# Shaping a minibinder against Darcynin

The starting design is a 70-residue minibinder with four helices. It rests against its target, Darcynin, mainly through helix 3, with helix 1 alongside.

Target sequence: MTATTELNHVYFMLLKTTASWLQIPTLQRFEFIDEIIKPILDRHPAVKMRFFDSEAFLGRFTDVMRWETADIKEYQALVEQLRETLFWGTYFEIVEIVPASENAYAIFNEVSSISELVK

Starting design: SSTENIRKAAEAMLELYRRYRNGELPLTEAEVRKEARKIFGENYGSDDALFEMFFSLMIKDDPERRALLQ

Target residues are always labelled as such, and all others belong to the binder. On helix 3, Met53 sits among the hydrophobic target residues Ile33, Ile37, Met49, Phe51 and Met65, while Leu57 meets target Trp21, Phe51 and Phe92. Ile6, Ala10, Phe54 and Met58 gather around target Phe30.

All structures and binding outcomes here are computed predictions, not measurements. Each variant is built on the best design so far, called the parent, and compared with it.

## 1. Position 49

With phenylalanine in place of Ala49, does the binder still hold onto the target as well as before?

Result: Yes, it is predicted to hold about as well.

Either side chain at this helix 3 position rests on target Met49. The ring finds no new partner, and Met53 loses touch with target Ile37 and Met49, so the added bulk seems to offer no net gain. Alanine stays.

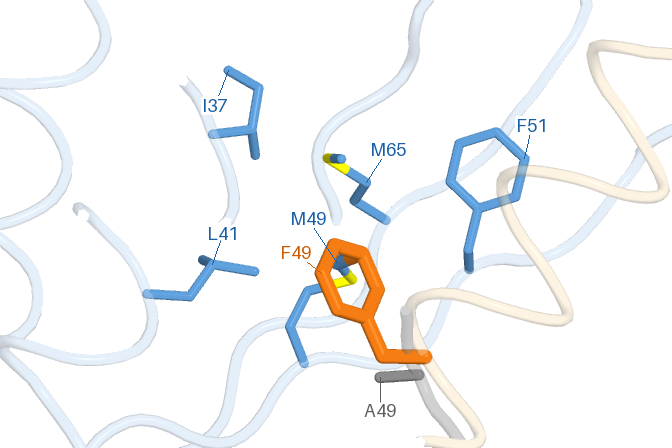
Phenylalanine (orange) in place of Ala49 (gray), with target residues including Met49 and Phe51 in blue. In every panel, a dashed line is a polar contact in that particular model; the text goes by what most predictions agree on, which may be fewer bonds.

## 2. Positions 49, 52 and 63

Is a variant with tyrosines in place of Ala49 and Glu52, and leucine in place of Pro63, a stronger binder than the parent?

Result: No, it is predicted to be weaker.

In the parent, Ala49 meets target Met49, Glu52 grazes target Phe51, and Pro63 on helix 4 leans on target Arg29. The variant cannot be placed reliably on the target, so contacts cannot show which edit matters. None is kept.

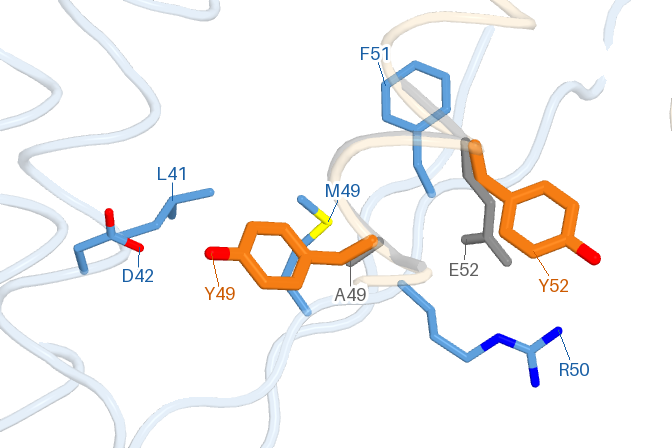
Tyrosines in place of Ala49 and Glu52, with target Met49, Arg50 and Phe51.

## 3. Position 14

Does binding get worse or better with methionine in place of Leu14?

Result: Better, according to the prediction.

Both residues reach from helix 1 to target Thr26. Elsewhere, Glu52 settles against target Phe51, while Leu57 trades target Phe51 and Phe92 for target Arg29 and Phe30 and loses a backbone hydrogen bond. The flexible, unbranched methionine may let the helices seat more comfortably. This variant becomes the parent.

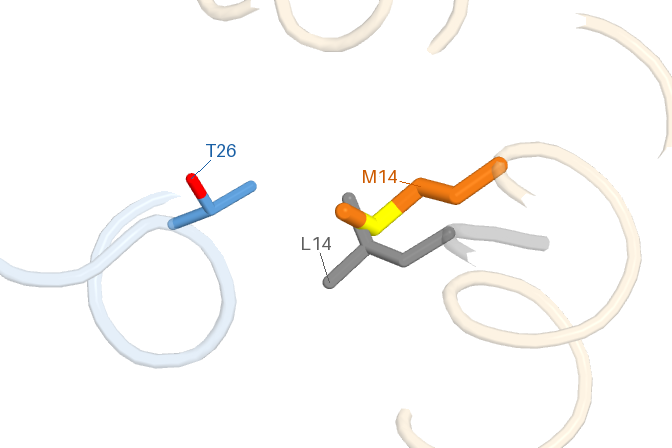
Methionine in place of Leu14, with target Thr26.

## 4. Position 69

With methionine in place of Leu69, does the binder hold on as well as before?

Result: Yes, its modelled hold is about the same.

Leu69, on helix 4, makes no lasting contact with the target. Methionine reaches target Leu22, but this peripheral contact appears to add little. Leucine stays.

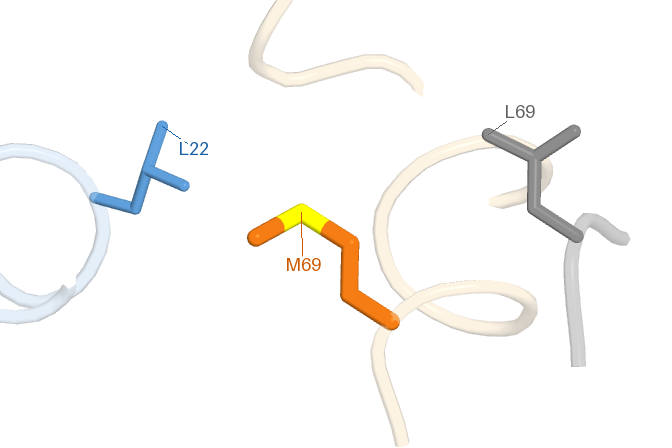
Methionine in place of Leu69 near target Leu22, with the parent overlaid on the new pose.

## 5. Position 10

Does lysine in place of Ala10 make a stronger binder?

Result: No, predicted binding is weaker.

Lysine keeps this helix 1 position against target Phe30 and adds a salt bridge to target Asp34. However, the binder shifts: Arg7 leaves target Leu27, Tyr44 leaves target Lys38, and Glu52 loses its salt bridge to target Arg50. Accommodating the long side chain probably costs more than the new charge pair returns. Alanine stays.

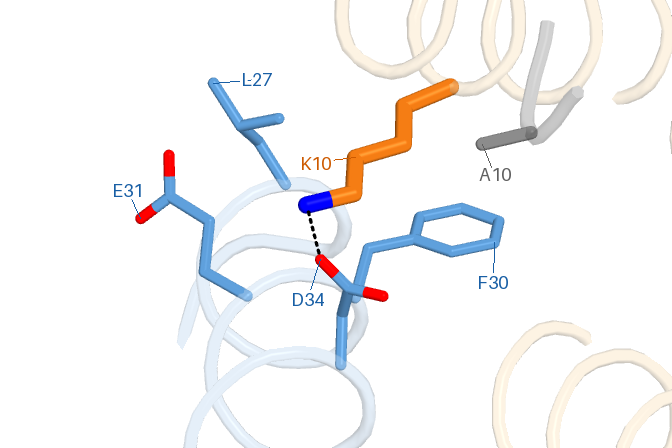
Lysine in place of Ala10, with target Phe30 and Asp34.

## 6. Positions 2, 61 and 66

Is binding worse or better with arginine in place of Ser2, tryptophan in place of Asp61 and phenylalanine in place of Arg66?

Result: Worse, by the prediction.

Near the N-terminus, Arg2 pairs with target Asp34 but approaches the like charge of target Lys38. Both new aromatic residues lie against target Leu22. Replacing Asp61 on helix 3 removes a hydrogen bond to target Thr26 and a salt bridge to target Arg29. Those losses may outweigh the new packing, though no edit is tested alone. The parent stands.

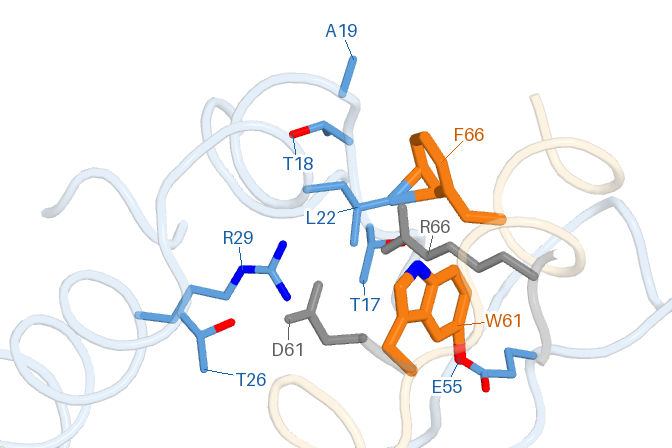
Tryptophan in place of Asp61 and phenylalanine in place of Arg66, with target Leu22, Thr26 and Arg29.

## 7. Positions 3, 20 and 54

With asparagine in place of Thr3, tryptophan in place of Tyr20 and alanine in place of Phe54, does the binder hold on as well?

Result: Yes, and it is predicted to hold far better.

Position 3 only skims the target, and position 20 has no stable contact before or after. On helix 3, Ala54 keeps target Phe30 but gives up target Ile33, which Leu50 now reaches. Leu57 regains its backbone hydrogen bond to target Arg29, and Met58 meets target Thr26. Removing the ring may help the helix settle, but the credit cannot be divided. All three edits carry forward.

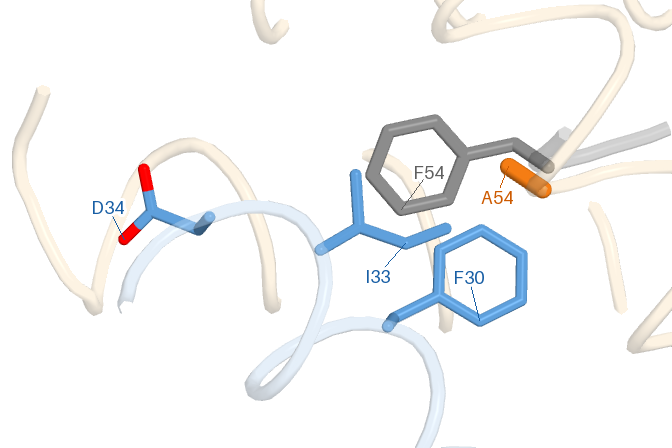
Alanine in place of Phe54, with target Phe30, Ile33 and Asp34.

## 8. Position 60

Is the variant with arginine in place of Lys60 a stronger binder than the parent?

Result: No, it is computed to be far weaker.

Lys60, on helix 3, lies against target Thr17 and forms salt bridges with target Asp53, Glu55 and Asp63. Arginine loses target Thr17 and Asp53, and Ser56 loses its hydrogen bond to target Asp63. The charge is unchanged, so this acidic cluster probably fits lysine's compact tip better than arginine's broad, flat one. Lysine stays.

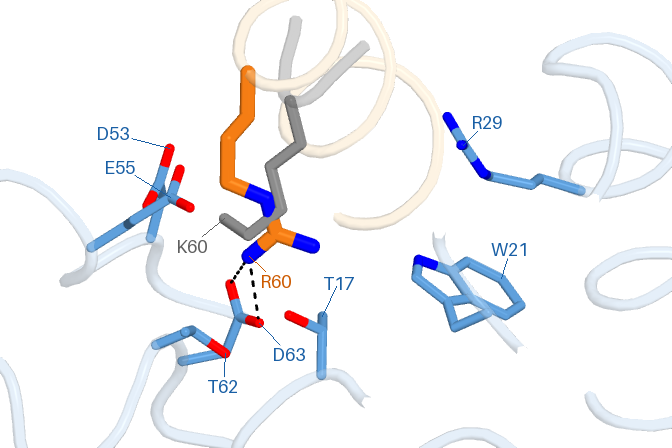
Arginine in place of Lys60, with target Thr17, Asp53, Glu55 and Asp63.

## 9. Position 14

Does binding get worse or better with phenylalanine in place of Met14?

Result: It is expected to get far worse.

Methionine rests on target Thr26, which the ring hardly reaches. Farther away, Glu52 leaves target Phe51, Ser56 loses its bond to target Asp63, and Arg65 loses a salt bridge to target Asp53. A rigid ring here may disturb how the whole binder sits. Methionine stays.

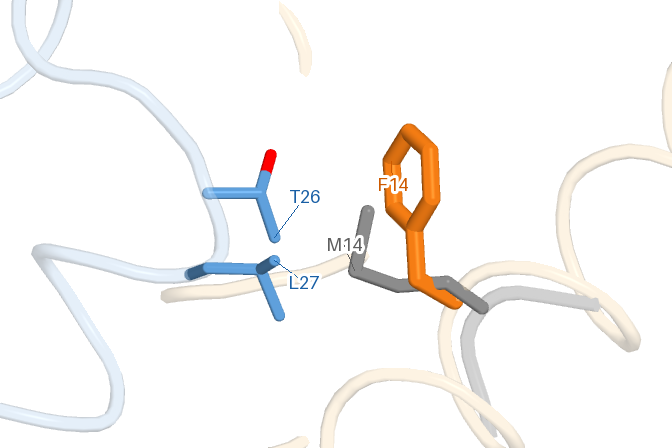
Phenylalanine in place of Met14, with target Thr26 and Leu27.

## 10. Position 10

With methionine in place of Ala10, does the binder still hold on as well?

Result: No, it is predicted to hold far less well.

Methionine touches target Phe30 as alanine does, but Met13 loses that ring, and Leu50 parts from target Ile33 and Leu41. Together with the lysine result, this suggests there is little room here, whether the side chain is charged or hydrophobic. Alanine stays.

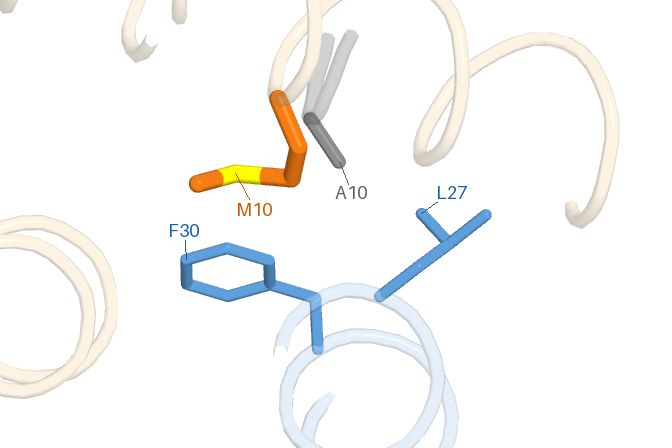
Methionine in place of Ala10, with target Leu27 and Phe30.

## 11. Position 49

Does serine in place of Ala49 make a stronger binder?

Result: No, modelled binding is much weaker.

Serine stays against target Met49 and adds a hydrogen bond to its backbone. Phe40 and Tyr44 gain target Phe30, but Leu50 leaves target Ile33 and Leu41, and Glu52 stops packing against target Arg50. Since phenylalanine is tolerated in the starting design, polarity is a likelier problem than size: a hydroxyl must shed water to enter an interface. Alanine stays.

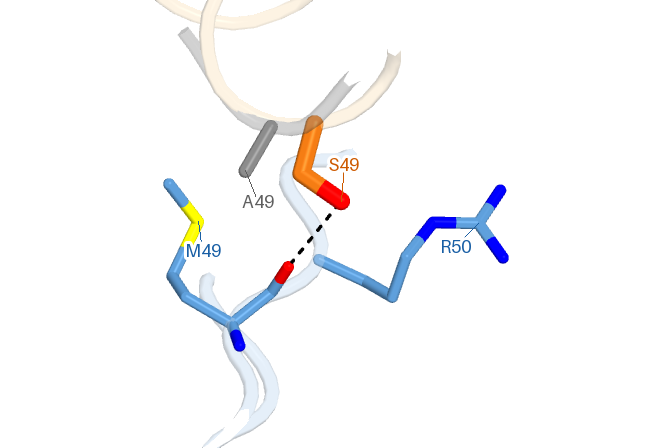
Serine in place of Ala49, with target Met49 and Arg50.

## 12. Positions 6, 57 and 58

Is binding worse or better with histidine in place of Ile6, tyrosine in place of Leu57 and glutamine in place of Met58?

Result: Far worse, according to the prediction.

In the parent, Ile6 and Met58 help cover target Phe30, while Leu57 meets target Trp21 and Phe51. Each edit brings a polar group toward these aromatic surfaces, which may be the difficulty. With no dependable pose for the variant, the cause remains open. The parent stands.

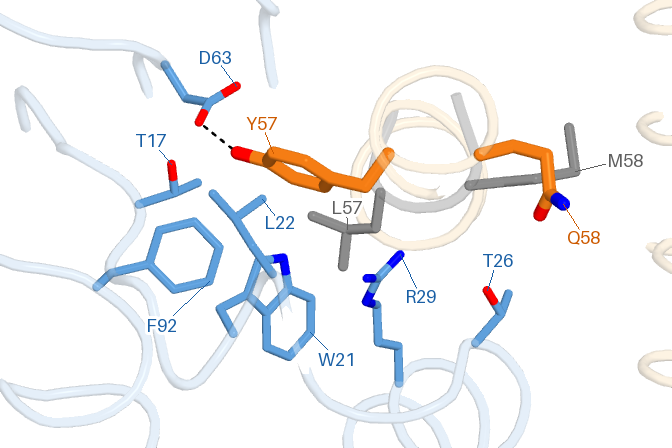
Tyrosine in place of Leu57 and glutamine in place of Met58, with target Trp21, Thr26 and Arg29.

## 13. Positions 6, 10 and 54

With phenylalanine in place of Ile6, tryptophan in place of Ala10 and valine in place of Ala54, does the binder hold on as well?

Result: No, its computed hold is far poorer.

The larger side chains all touch target Phe30, with Trp10 also reaching target Thr26 and Val54 target Ile33. Meanwhile, Met13, Met14 and Leu50 lose target Phe30, Thr26 and Leu41, respectively. Crowding is plausible and fits the other results at position 10, though no single edit can be blamed. None is kept.

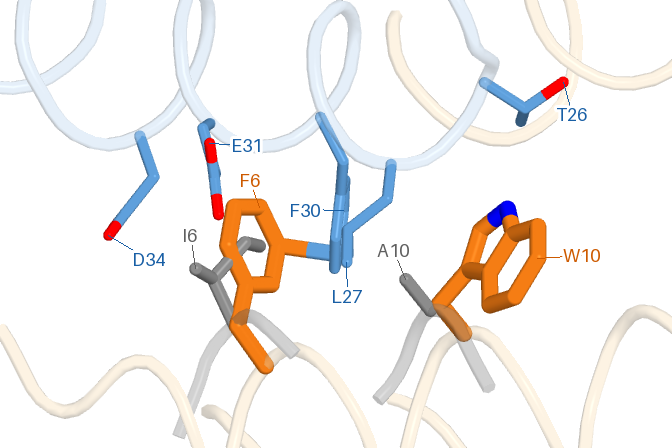
Phenylalanine in place of Ile6 and tryptophan in place of Ala10, with target Thr26, Phe30 and Asp34.

## 14. Positions 14, 53 and 58

Do glutamine in place of Met14, tryptophan in place of Met53 and leucine in place of Met58 make a stronger binder?

Result: No, predicted binding is roughly equivalent.

Gln14 keeps target Thr26, while Leu58 loses it but retains target Phe30. Trp53 keeps methionine's hydrophobic partners and adds target Trp21, Met65 and Phe92. Glu52, however, loses its salt bridge to target Arg50. Gains and losses may cancel, or each edit may matter little. The parent stands.

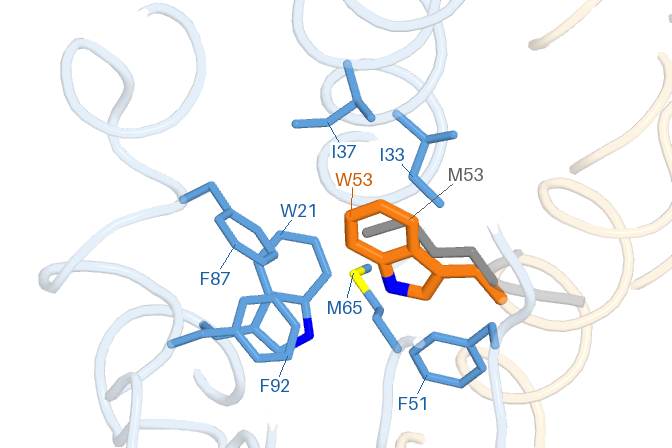
Tryptophan in place of Met53, with target Trp21, Ile33, Phe51 and Phe92.

## 15. Position 1

Does binding get worse or better with lysine in place of Ser1?

Result: It is predicted to get much worse.

The N-terminal serine hydrogen-bonds to target Asp34, whereas lysine finds no lasting partner. Leu50, Glu52 and Met58 also lose their packing against target Ile33, Phe51 and Thr26, respectively. The missing bond may contribute, but the contacts do not readily explain so large an effect from the chain's end. Serine stays.

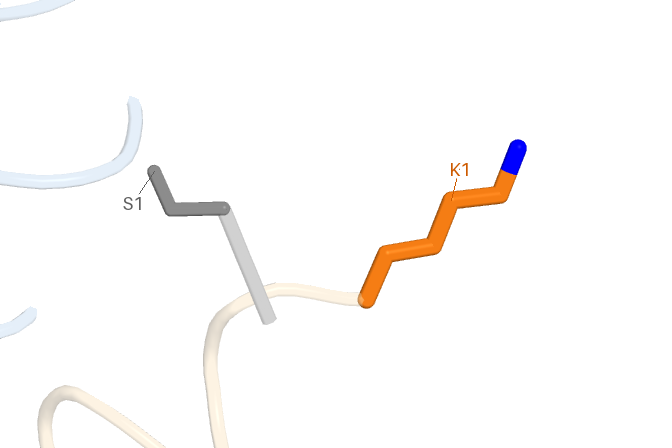
Lysine in place of Ser1, with the parent overlaid on the new pose and no target residue near enough to show.

## 16. Position 7

With alanine in place of Arg7, does the binder hold on as well as before?

Result: No, it is expected to hold far less well.

Arg7 lies along target Leu27 and forms a salt bridge with target Glu31. Alanine only brushes the leucine and has no charge to offer, and some helix 3 contacts also disappear. Arginine's length and charge probably help anchor helix 1. Arginine stays.

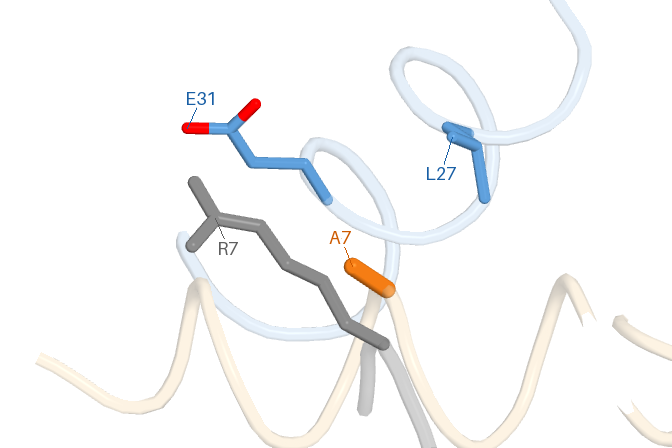
Alanine in place of Arg7, with target Leu27 and Glu31.

## 17. Position 53

Is the variant with glutamine in place of Met53 a stronger binder than the parent?

Result: No, it is predicted to be far weaker.

Met53 nestles among target Ile33, Ile37, Phe51 and Phe87. Glutamine is similar in length, but its amide would probably lack hydrogen-bond partners in this hydrophobic pocket. The variant's pose is too uncertain to confirm that. Methionine stays.

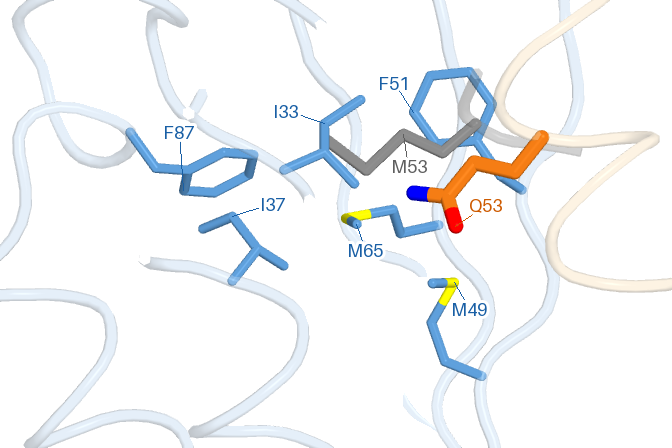
Glutamine in place of Met53, with target Ile33, Ile37, Phe51 and Phe87.

## 18. Position 57

Does binding get worse or better with serine in place of Leu57?

Result: Better, by the prediction.

Serine keeps the contact with target Trp21 and the backbone hydrogen bond to target Arg29. It leaves target Phe51 and now packs against that arginine. Nearby, Met53 gains target Met65 and Phe92, and Lys60 reaches target Leu22. The smaller side chain may let its helix 3 neighbours settle more deeply. The edit is kept.

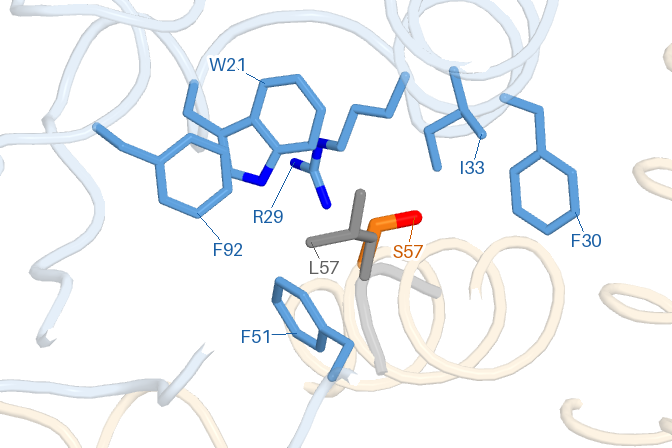
Serine in place of Leu57, with target Trp21, Arg29 and Phe51.

## The resulting design

Variant 18 is the best overall, with a confidently modelled interface and far better predicted binding than the start. It carries Asn3, Met14, Trp20, Ala54 and Ser57.

Final sequence: SSNENIRKAAEAMMELYRRWRNGELPLTEAEVRKEARKIFGENYGSDDALFEMAFSSMIKDDPERRALLQ

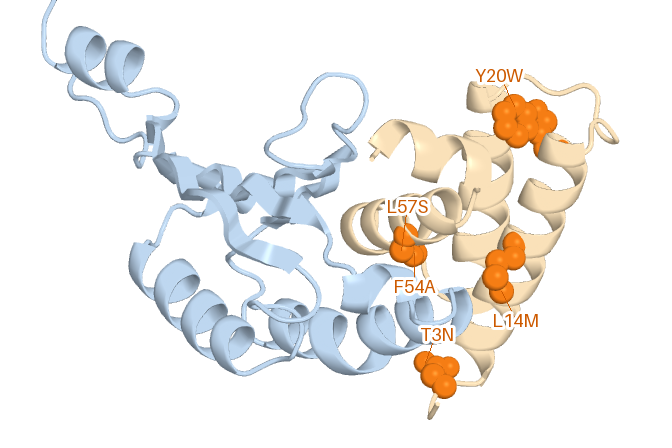
The final complex, with the target pale blue, the binder pale orange and the side chains that differ from the start as orange spheres.

## What Darcynin wants from a binder

The predictions favor a hydrophobic anchor at position 53, in the pocket lined by target Ile33, Ile37, Phe51 and Phe87, with Leu50 packing nearby. Methionine suits the pocket, tryptophan is tolerated alongside other edits, and glutamine is strongly disfavored.

Around target Phe30, they favor alanine at position 10, flanked by hydrophobic Ile6, Met13 and Met58. Alanine at 54 also appears suitable, though it is tested only in combination. Serine is preferred to leucine at 57, alanine to serine at 49, and flexible methionine to leucine or phenylalanine at 14.

Among polar contacts, the predictions favor lysine at 60 facing target Asp53 and Asp63, arginine at 7 facing target Glu31, and serine over lysine at 1. Glu52 and Asp61 pair with target Arg50 and Arg29, respectively, although neither is tested alone.

The predictions chiefly warn against bulk at 10, a rigid ring at 14, polar groups at 49 or 53, and assuming that arginine can stand in for lysine at 60.